Researcher: A loop lysine, met by several antibody side chains at once, marks this site on a ricin B lectin domain-containing protein from Amanita thiersii Skay4041.

The target sequence is: MSESLQSGHYFIYHGNDLVGRDRREDRSLLPKHIFNKTDDKEPQWTIEALHDGRYKLYARGSPTGVEKGHVVAFLINQARAEEWHITPIRGLKGEYEISSGSKAFWEVSEPGKHSMIKAVPSTGRPEKETIPNPRFIFKIVAVPVGHEE

The starting antibody Fv is: VH: EVQLQESGPSLVKPSQTLSLTCSVTGDSVASDWWSWIRKFPGNKLEYMGYIDDDGSTAYHPSLKSRISITRDTSKNQYYLQLNSVTTEDTATYYCASGSEGVWGAGTTVTVSS VL: DIVLTQSPATLSVTPGDSVSLSCRASQSIKWSLHWYQQKSHESPRLLIKYTLLSASGIPSRFSGSGSGTDFTLSINSVETEDFGMYFCQQVYTNNRTFGGGTKLEIK

In silico complex, binder last:
Amino acid sequence: MSESLQSGHYFIYHGNDLVGRDRREDRSLLPKHIFNKTDDKEPQWTIEALHDGRYKLYARGSPTGVEKGHVVAFLINQARAEEWHITPIRGLKGEYEISSGSKAFWEVSEPGKHSMIKAVPSTGRPEKETIPNPRFIFKIVAVPVGHEE
Amino acid sequence: EVQLQESGPSLVKPSQTLSLTCSVTGDSVASDWWSWIRKFPGNKLEYMGYIDDDGSTAYHPSLKSRISITRDTSKNQYYLQLNSVTTEDTATYYCASGSEGVWGAGTTVTVSS
Amino acid sequence: DIVLTQSPATLSVTPGDSVSLSCRASQSIKWSLHWYQQKSHESPRLLIKYTLLSASGIPSRFSGSGSGTDFTLSINSVETEDFGMYFCQQVYTNNRTFGGGTKLEIK
Repeated sequence: MSESLQSGHYFIYHGNDLVGRDRREDRSLLPKHIFNKTDDKEPQWTIEALHDGRYKLYARGSPTGVEKGHVVAFLINQARAEEWHITPIRGLKGEYEISSGSKAFWEVSEPGKHSMIKAVPSTGRPEKETIPNPRFIFKIVAVPVGHEE
Repeated sequence: EVQLQESGPSLVKPSQTLSLTCSVTGDSVASDWWSWIRKFPGNKLEYMGYIDDDGSTAYHPSLKSRISITRDTSKNQYYLQLNSVTTEDTATYYCASGSEGVWGAGTTVTVSS
Repeated sequence: DIVLTQSPATLSVTPGDSVSLSCRASQSIKWSLHWYQQKSHESPRLLIKYTLLSASGIPSRFSGSGSGTDFTLSINSVETEDFGMYFCQQVYTNNRTFGGGTKLEIK
């Protein structure tokens, strides 16, 4: 049986690179991009499990969704945020795909580099989901007990 | 952290059955898939097969007629049996976790009269 | 059967050099390639899974690239602890075939 994530605080990785908002952002209230290999050394996520098995993912308290093909955190207009599916990868414990409908799969386009997380449609993925594509795989790790939230 | 340890005989005679045990700590044998791999003299690695979390198995085609991988979830162990061994089965045998790719220390088995 | 050809067989370098190790598959395996390190008297250690994903605890100087049939393990600024054997493994089929290895040695 696949294990569902509990509501709580997490780190999200691609391989060993941390995923989250950059610490250095402009002071506007425009949506903030989510980056692979963020410059934030402790980018804690809040994950809220919903009653239907989907999730809200919050970066620094701002819920995430999609804008112009990218995963962003909405500082305002937060009704635009997505309710995400977090799907376990068979044979890879603690590894997941993150998506909303057929239109928005989280993708790392430049592995190992500081780059914006894309939200790509299912047509940009292999039809067979039994062959893992590492650009779409994220590790989600609970924040250890006693760590600042 | 998952840890694996192989145990079994270091010497087996030709035509006998090689039996090895992998003892797993730090994870449940029932919650992952588990492999056997061997390394021949000369640094050649051969993937022998795995046992999945539901108990199903897959084996290297060259070994399929004489290999068996089983498990005992109550002992948190899984096992290799290789029937009808020859001197060509002399190798270091490793067990390994599927999801984390953690290998045991290995056990060297010599097949000799 | 899928054949993995690793080159070069031996690579001699000085600590501090950056190197690339090649693995070529006889047919497309998409992203389904793992890299392992085996130092003297040690068991193999998983470095990279599915071409690009660093395993837990692996130093950032190790990275993987490629897809389809041509794959590369890059080591940026080799350290003395990095010398040893490197193996690629295809995980596209249940045979999960290994390459013949590349020995990384001190010049």

Modeller: Every structure and binding outcome here comes from a model, not a measurement. Numbering runs sequentially along each chain, without an antibody scheme. Residues marked heavy-chain or light-chain are the binder's; all others are the target's.

Researcher: Light-chain Tyr50 rests against Leu92, Pro132 and Pro134, and light-chain Leu52 against Pro111 and Pro134. What happens to affinity with asparagine and lysine, respectively, in their place?

Modeller: Predicted affinity falls sharply, and no reliable binding pose emerges. Both mutations put polar groups against a nonpolar patch, probably costing hydration with little in return.

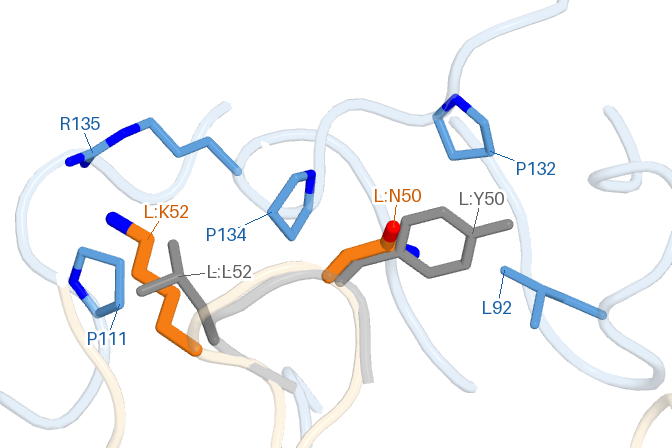
Light-chain Asn50 and Lys52 laid onto the earlier pose near Leu92, Pro111 and Pro134, with old side chains gray, new ones orange and target residues blue. Each close-up shows one of several predicted models, with close polar atoms joined by dashes; the discussion ignores those that don't recur across predictions.

Researcher: Heavy-chain Ser99 touches Leu92 and Lys93 and hydrogen-bonds to the Gly91 and Lys93 backbone. Suppose glycine replaces it, with aspartate in place of light-chain Tyr50. Is the binder poorer?

Modeller: Yes, far poorer in the prediction, with no dependable pose. Glycine removes the hydroxyl, while aspartate likely buries a charge beside leucine and proline.

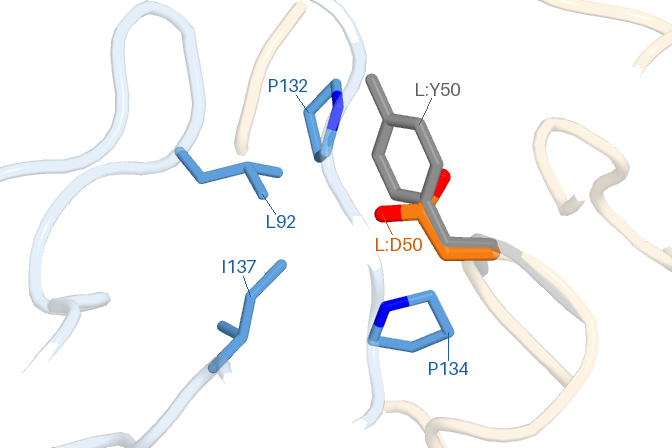
Light-chain Asp50 laid onto the earlier pose near Leu92, Pro132 and Pro134.

Researcher: Heavy-chain Asp53 forms a salt bridge with Arg90. With glycine there, aspartate in place of heavy-chain Ser99 and asparagine in place of light-chain Leu52, is binding kept, gained or lost?

Modeller: Much is likely lost, and the placement becomes uncertain. A charge pair and a nonpolar contact are disturbed together, so no single mutation takes the blame.

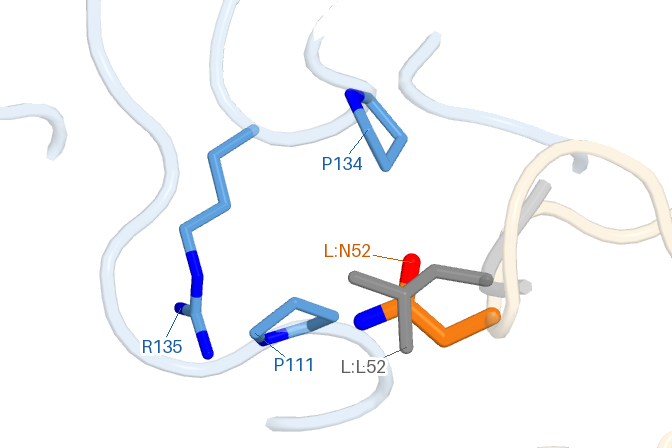
Light-chain Asn52 laid onto the earlier pose near Pro111, Pro134 and Arg135.

Researcher: Heavy-chain Asp32 lies against Lys93. Would a variant with glycine there and glutamate in place of heavy-chain Ser99 bind less well than the running best?

Modeller: Yes, much less well, the model suggests, with no convincing pose. An acid near Lys93 sounds attractive, but glutamate may be too long here, and glycine removes a neighbouring contact.

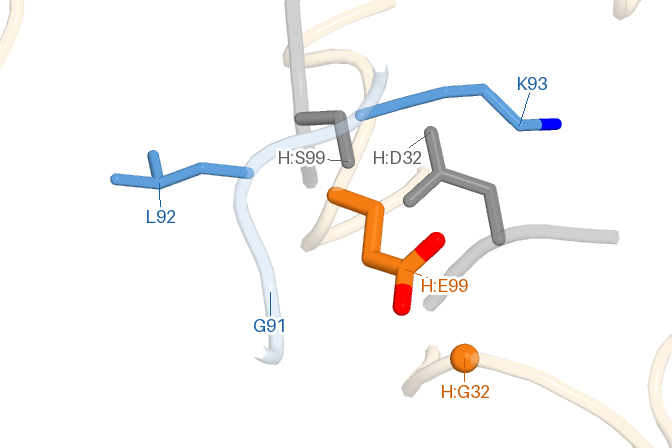
Heavy-chain Glu99 and Gly32 with Gly91, Leu92 and Lys93.

Researcher: Does valine in place of heavy-chain Ser99, with threonine in place of light-chain Leu52 beside the prolines, weaken binding?

Modeller: Yes, predicted binding is far weaker and the pose unresolved. Valine may crowd the target loop, while threonine offers the prolines less nonpolar surface.

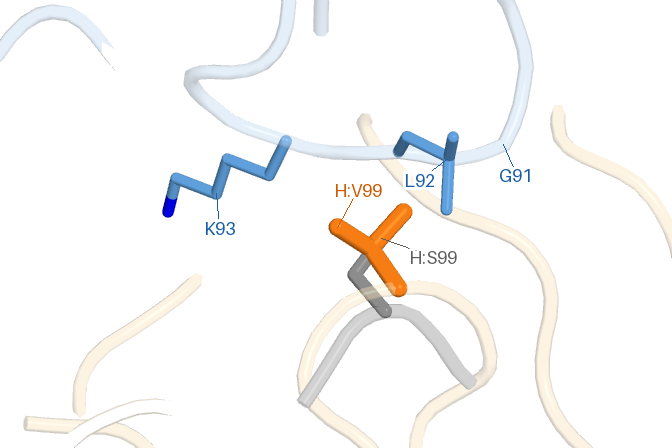
Heavy-chain Val99 with Gly91, Leu92 and Lys93.

Researcher: Heavy-chain Ser31 hydrogen-bonds to Lys93. What happens to affinity with tryptophan there and threonine in place of heavy-chain Ser99?

Modeller: Computed affinity drops steeply, without a trustworthy pose. Threonine keeps a hydroxyl, but both mutations add bulk around Lys93, where room may be scarce.

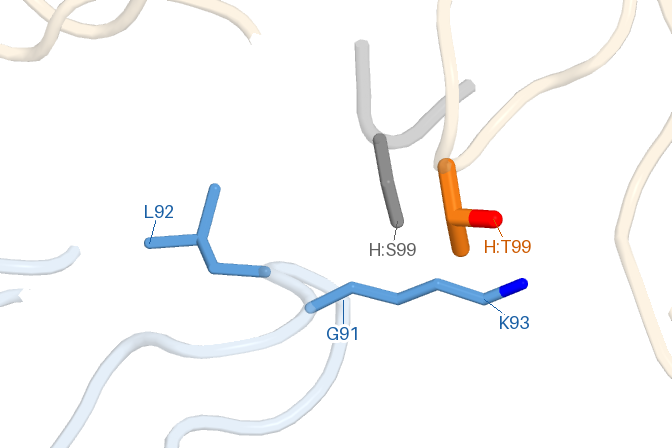
Heavy-chain Thr99 with Gly91, Leu92 and Lys93.

Researcher: Heavy-chain Asp27 forms a salt bridge with Lys93. Suppose tryptophan replaces it, with tyrosine in place of heavy-chain Ser31. Is the binder poorer?

Modeller: Yes, it is predicted to be much poorer, with no settled pose. Large rings probably serve the lysine's charge less well than the small polar partners they replace.

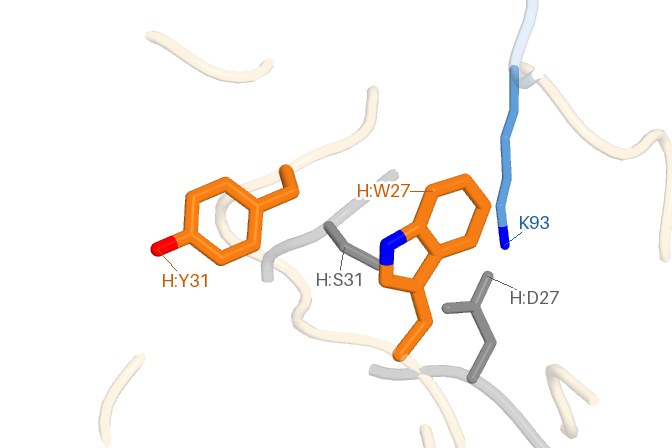
Heavy-chain Tyr31 and Trp27 with Lys93.

Researcher: Light-chain Tyr92 touches Ile131. With lysine there and isoleucine in place of light-chain Tyr50, on the leucine and proline patch, is binding kept, gained or lost?

Modeller: A gain is expected, and this becomes the running best. Light-chain Ile50 meets Leu92, Ile131 and Pro134, plausibly a good nonpolar fit, though the mutations cannot be separated. Light-chain Lys92 makes no lasting contact, and light-chain Lys30 reaches Glu129. Heavy-chain Ser99 loses its Leu92 contact and its hydrogen bond to Gly91, so these seem dispensable.

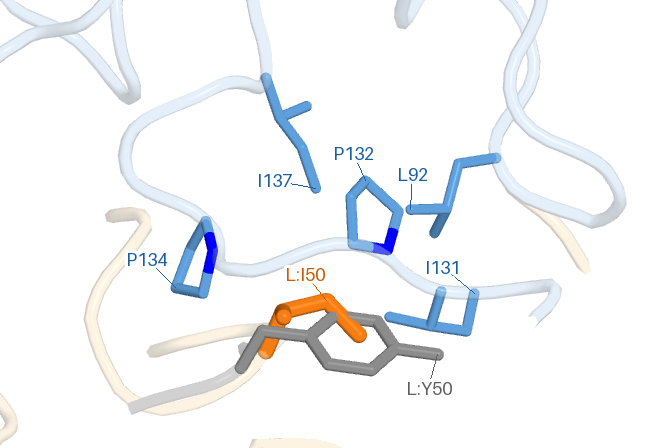
Light-chain Ile50 with Leu92, Ile131 and Pro134.

Researcher: Heavy-chain Ser99 now just rests on Lys93. Would proline there, with methionine in place of light-chain Leu52 on Pro111 and Pro134, bind less well than the running best?

Modeller: Yes, less well by prediction. Both keep those contacts, the methionine adds Arg135, and heavy-chain Asp32 gains a salt bridge with Lys93, though light-chain Lys30 no longer rests against Glu129. The contacts do not clearly explain the decline.

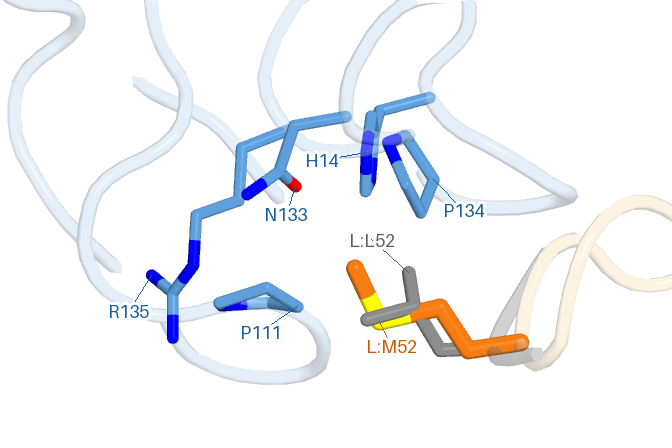
Light-chain Met52 with Pro111, Pro134 and Arg135.

Researcher: Does threonine in place of light-chain Ile50, with asparagine in place of light-chain Leu52, weaken binding? Both present residues touch Pro134.

Modeller: Yes, modelled binding is far weaker, with no credible pose. Again, polar groups probably suit this nonpolar surface badly.

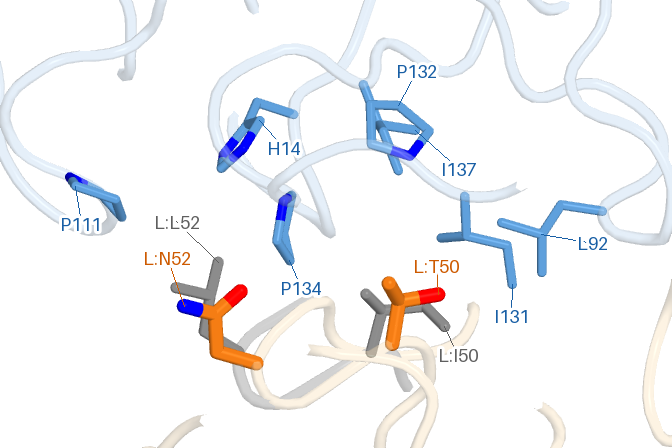
Light-chain Thr50 and Asn52 with Leu92, Pro111, Ile131 and Pro134.

Researcher: Light-chain Lys30 forms a salt bridge with Glu129. What happens to affinity with proline there and phenylalanine in place of light-chain Leu52?

Modeller: Predicted affinity falls. The phenylalanine still contacts Pro111 and Pro134, but light-chain Pro30 only grazes Glu129. Light-chain Lys92 takes over the salt bridge and light-chain Trp31 gains Pro132, so the cause is unclear; proline may strain its loop.

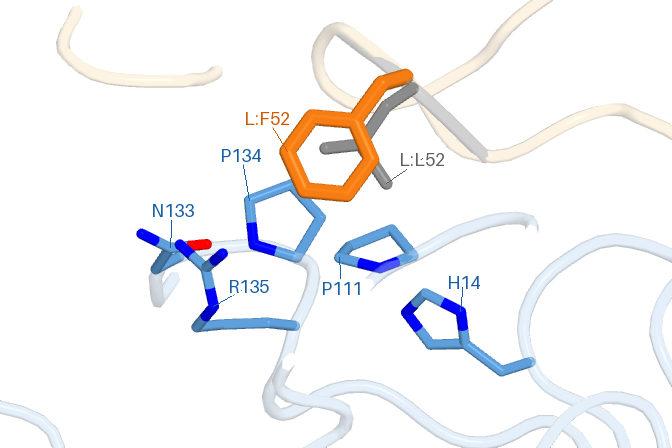
Light-chain Phe52 with Pro111, Pro134 and Arg135.

Researcher: Light-chain Ser54 touches Asn16, while heavy-chain Asp54 has no persistent contact. Suppose threonine replaces each. Is the binder poorer?

Modeller: No, it is predicted to be better, and becomes the running best. Light-chain Thr54 keeps the contact and adds a backbone-to-backbone hydrogen bond with Asn16, perhaps because its branching steadies the local conformation. Heavy-chain Thr54 stays clear of the target, but could contribute indirectly.

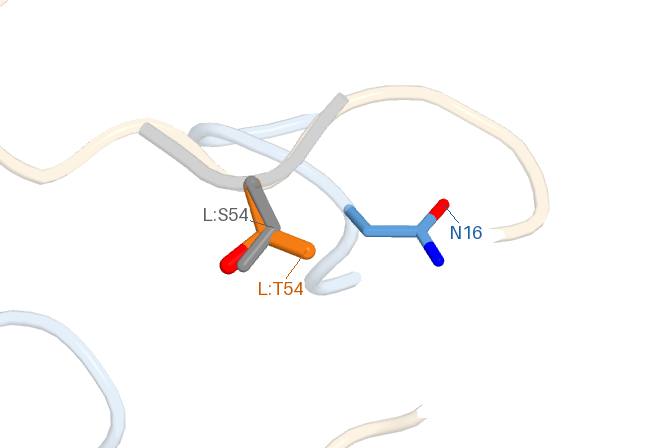
Light-chain Thr54 with Asn16.

Researcher: With histidine in place of light-chain Lys30, the partner of Glu129, and asparagine in place of light-chain Ile50, which touches Leu92, Ile131 and Pro134, is binding kept, gained or lost?

Modeller: A large loss is expected, with no firm pose. Mostly neutral histidine is a poor salt-bridge partner, and asparagine likely mismatches the nonpolar patch.

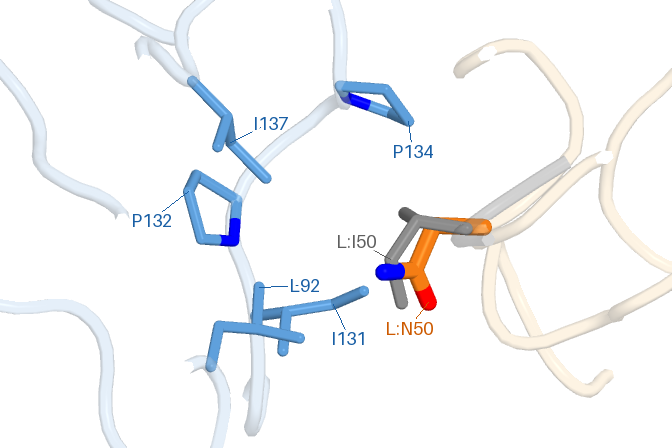
Light-chain Asn50 with Leu92, Ile131 and Pro134.

Researcher: Take asparagine in place of heavy-chain Gly98, which makes no stable contact, tyrosine in place of light-chain Ser32, which brushes Ile131, and valine in place of light-chain Ala55, which brushes Asn16. Would this bind less well than the running best?

Modeller: No, the model has it binding better, and all three carry forward. Light-chain Tyr32 lies against Ile131 and hydrogen-bonds to its backbone, a plausible use of both ring and hydroxyl. Light-chain Val55 makes a backbone hydrogen bond to Asn16, while heavy-chain Asn98 scarcely reaches Gly91. Light-chain Trp31 also bonds to the Ile131 backbone, heavy-chain Ser31 bonds to Lys93, and heavy-chain Trp33 meets Arg90. No mutation can be credited alone.

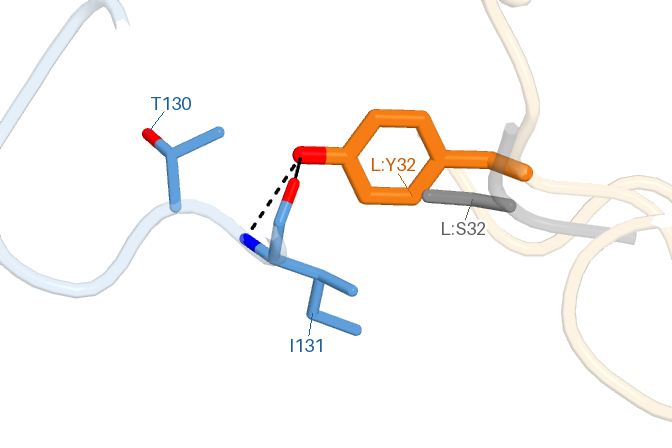
Light-chain Tyr32 with Thr130 and Ile131.

Researcher: Heavy-chain Asp27 pairs with Lys93, which heavy-chain Asp32 and Ser99 also touch. Do asparagine, tyrosine and valine in their respective places weaken binding?

Modeller: Yes, predicted binding is far weaker. The asparagine hardly reaches Lys93, the tyrosine holds no contact, and the valine touches Gly91 and Lys93. Heavy-chain Glu100 gains a salt bridge with Lys93, but heavy-chain Ser31 loses its hydrogen bond and heavy-chain Trp33 leaves Arg90 and Gly91. One new charge pair apparently cannot replace that network.

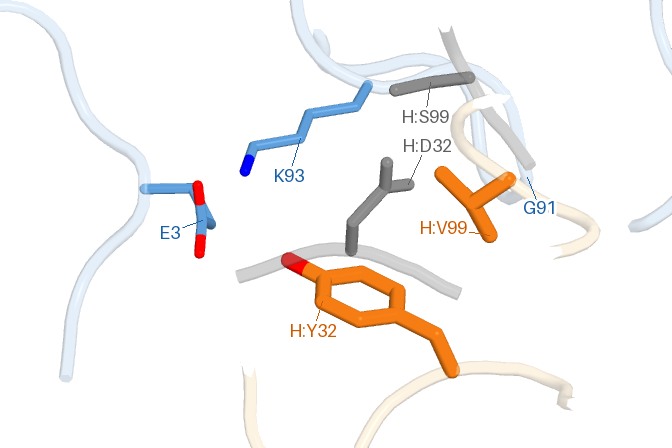
Heavy-chain Val99 and Tyr32 with Gly91 and Lys93.

Researcher: Which design is best overall, and what does this target want?

Modeller: The best carries heavy-chain Thr54 and Asn98 with light-chain Tyr32, Ile50, Thr54, Val55 and Lys92. It is predicted to bind far better than the start, with a confidently modelled interface.

Its sequence is: VH: EVQLQESGPSLVKPSQTLSLTCSVTGDSVASDWWSWIRKFPGNKLEYMGYIDDTGSTAYHPSLKSRISITRDTSKNQYYLQLNSVTTEDTATYYCASNSEGVWGAGTTVTVSS VL: DIVLTQSPATLSVTPGDSVSLSCRASQSIKWYLHWYQQKSHESPRLLIKITLLTVSGIPSRFSGSGSGTDFTLSINSVETEDFGMYFCQQVKTNNRTFGGGTKLEIK

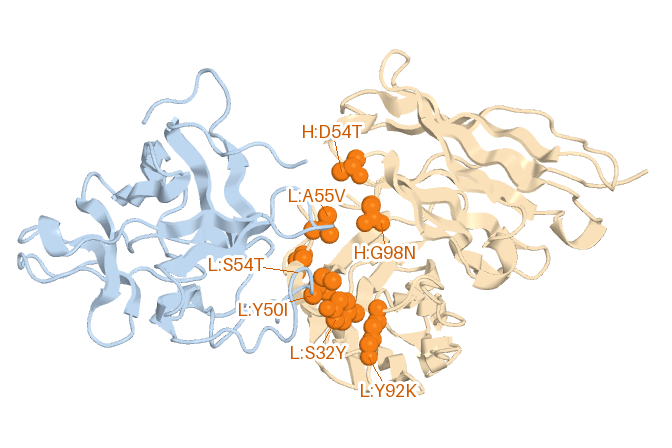
The final complex, with the target pale blue, the binder pale orange and side chains that differ from the start as orange spheres.

Modeller: The predictions favor small polar and acidic partners around Lys93, namely heavy-chain Asp27, Ser31, Asp32 and Ser99. Heavy-chain Asp52 and Trp33 hold Arg90, and light-chain Lys49 pairs with Glu95. Around Pro134 they favor aliphatic side chains, as in light-chain Ile50, Leu52 and Leu53, with the rings of light-chain Trp31 and Tyr32 adding packing and hydrogen bonds along Ile131 and Pro132. Light-chain Thr54 and Val55 meet Asn16, the latter through its backbone.

They disfavor polar or charged residues at light-chain positions 50 and 52, large rings around Lys93, and replacing heavy-chain Ser99. Because every variant combines mutations, these preferences remain inferences.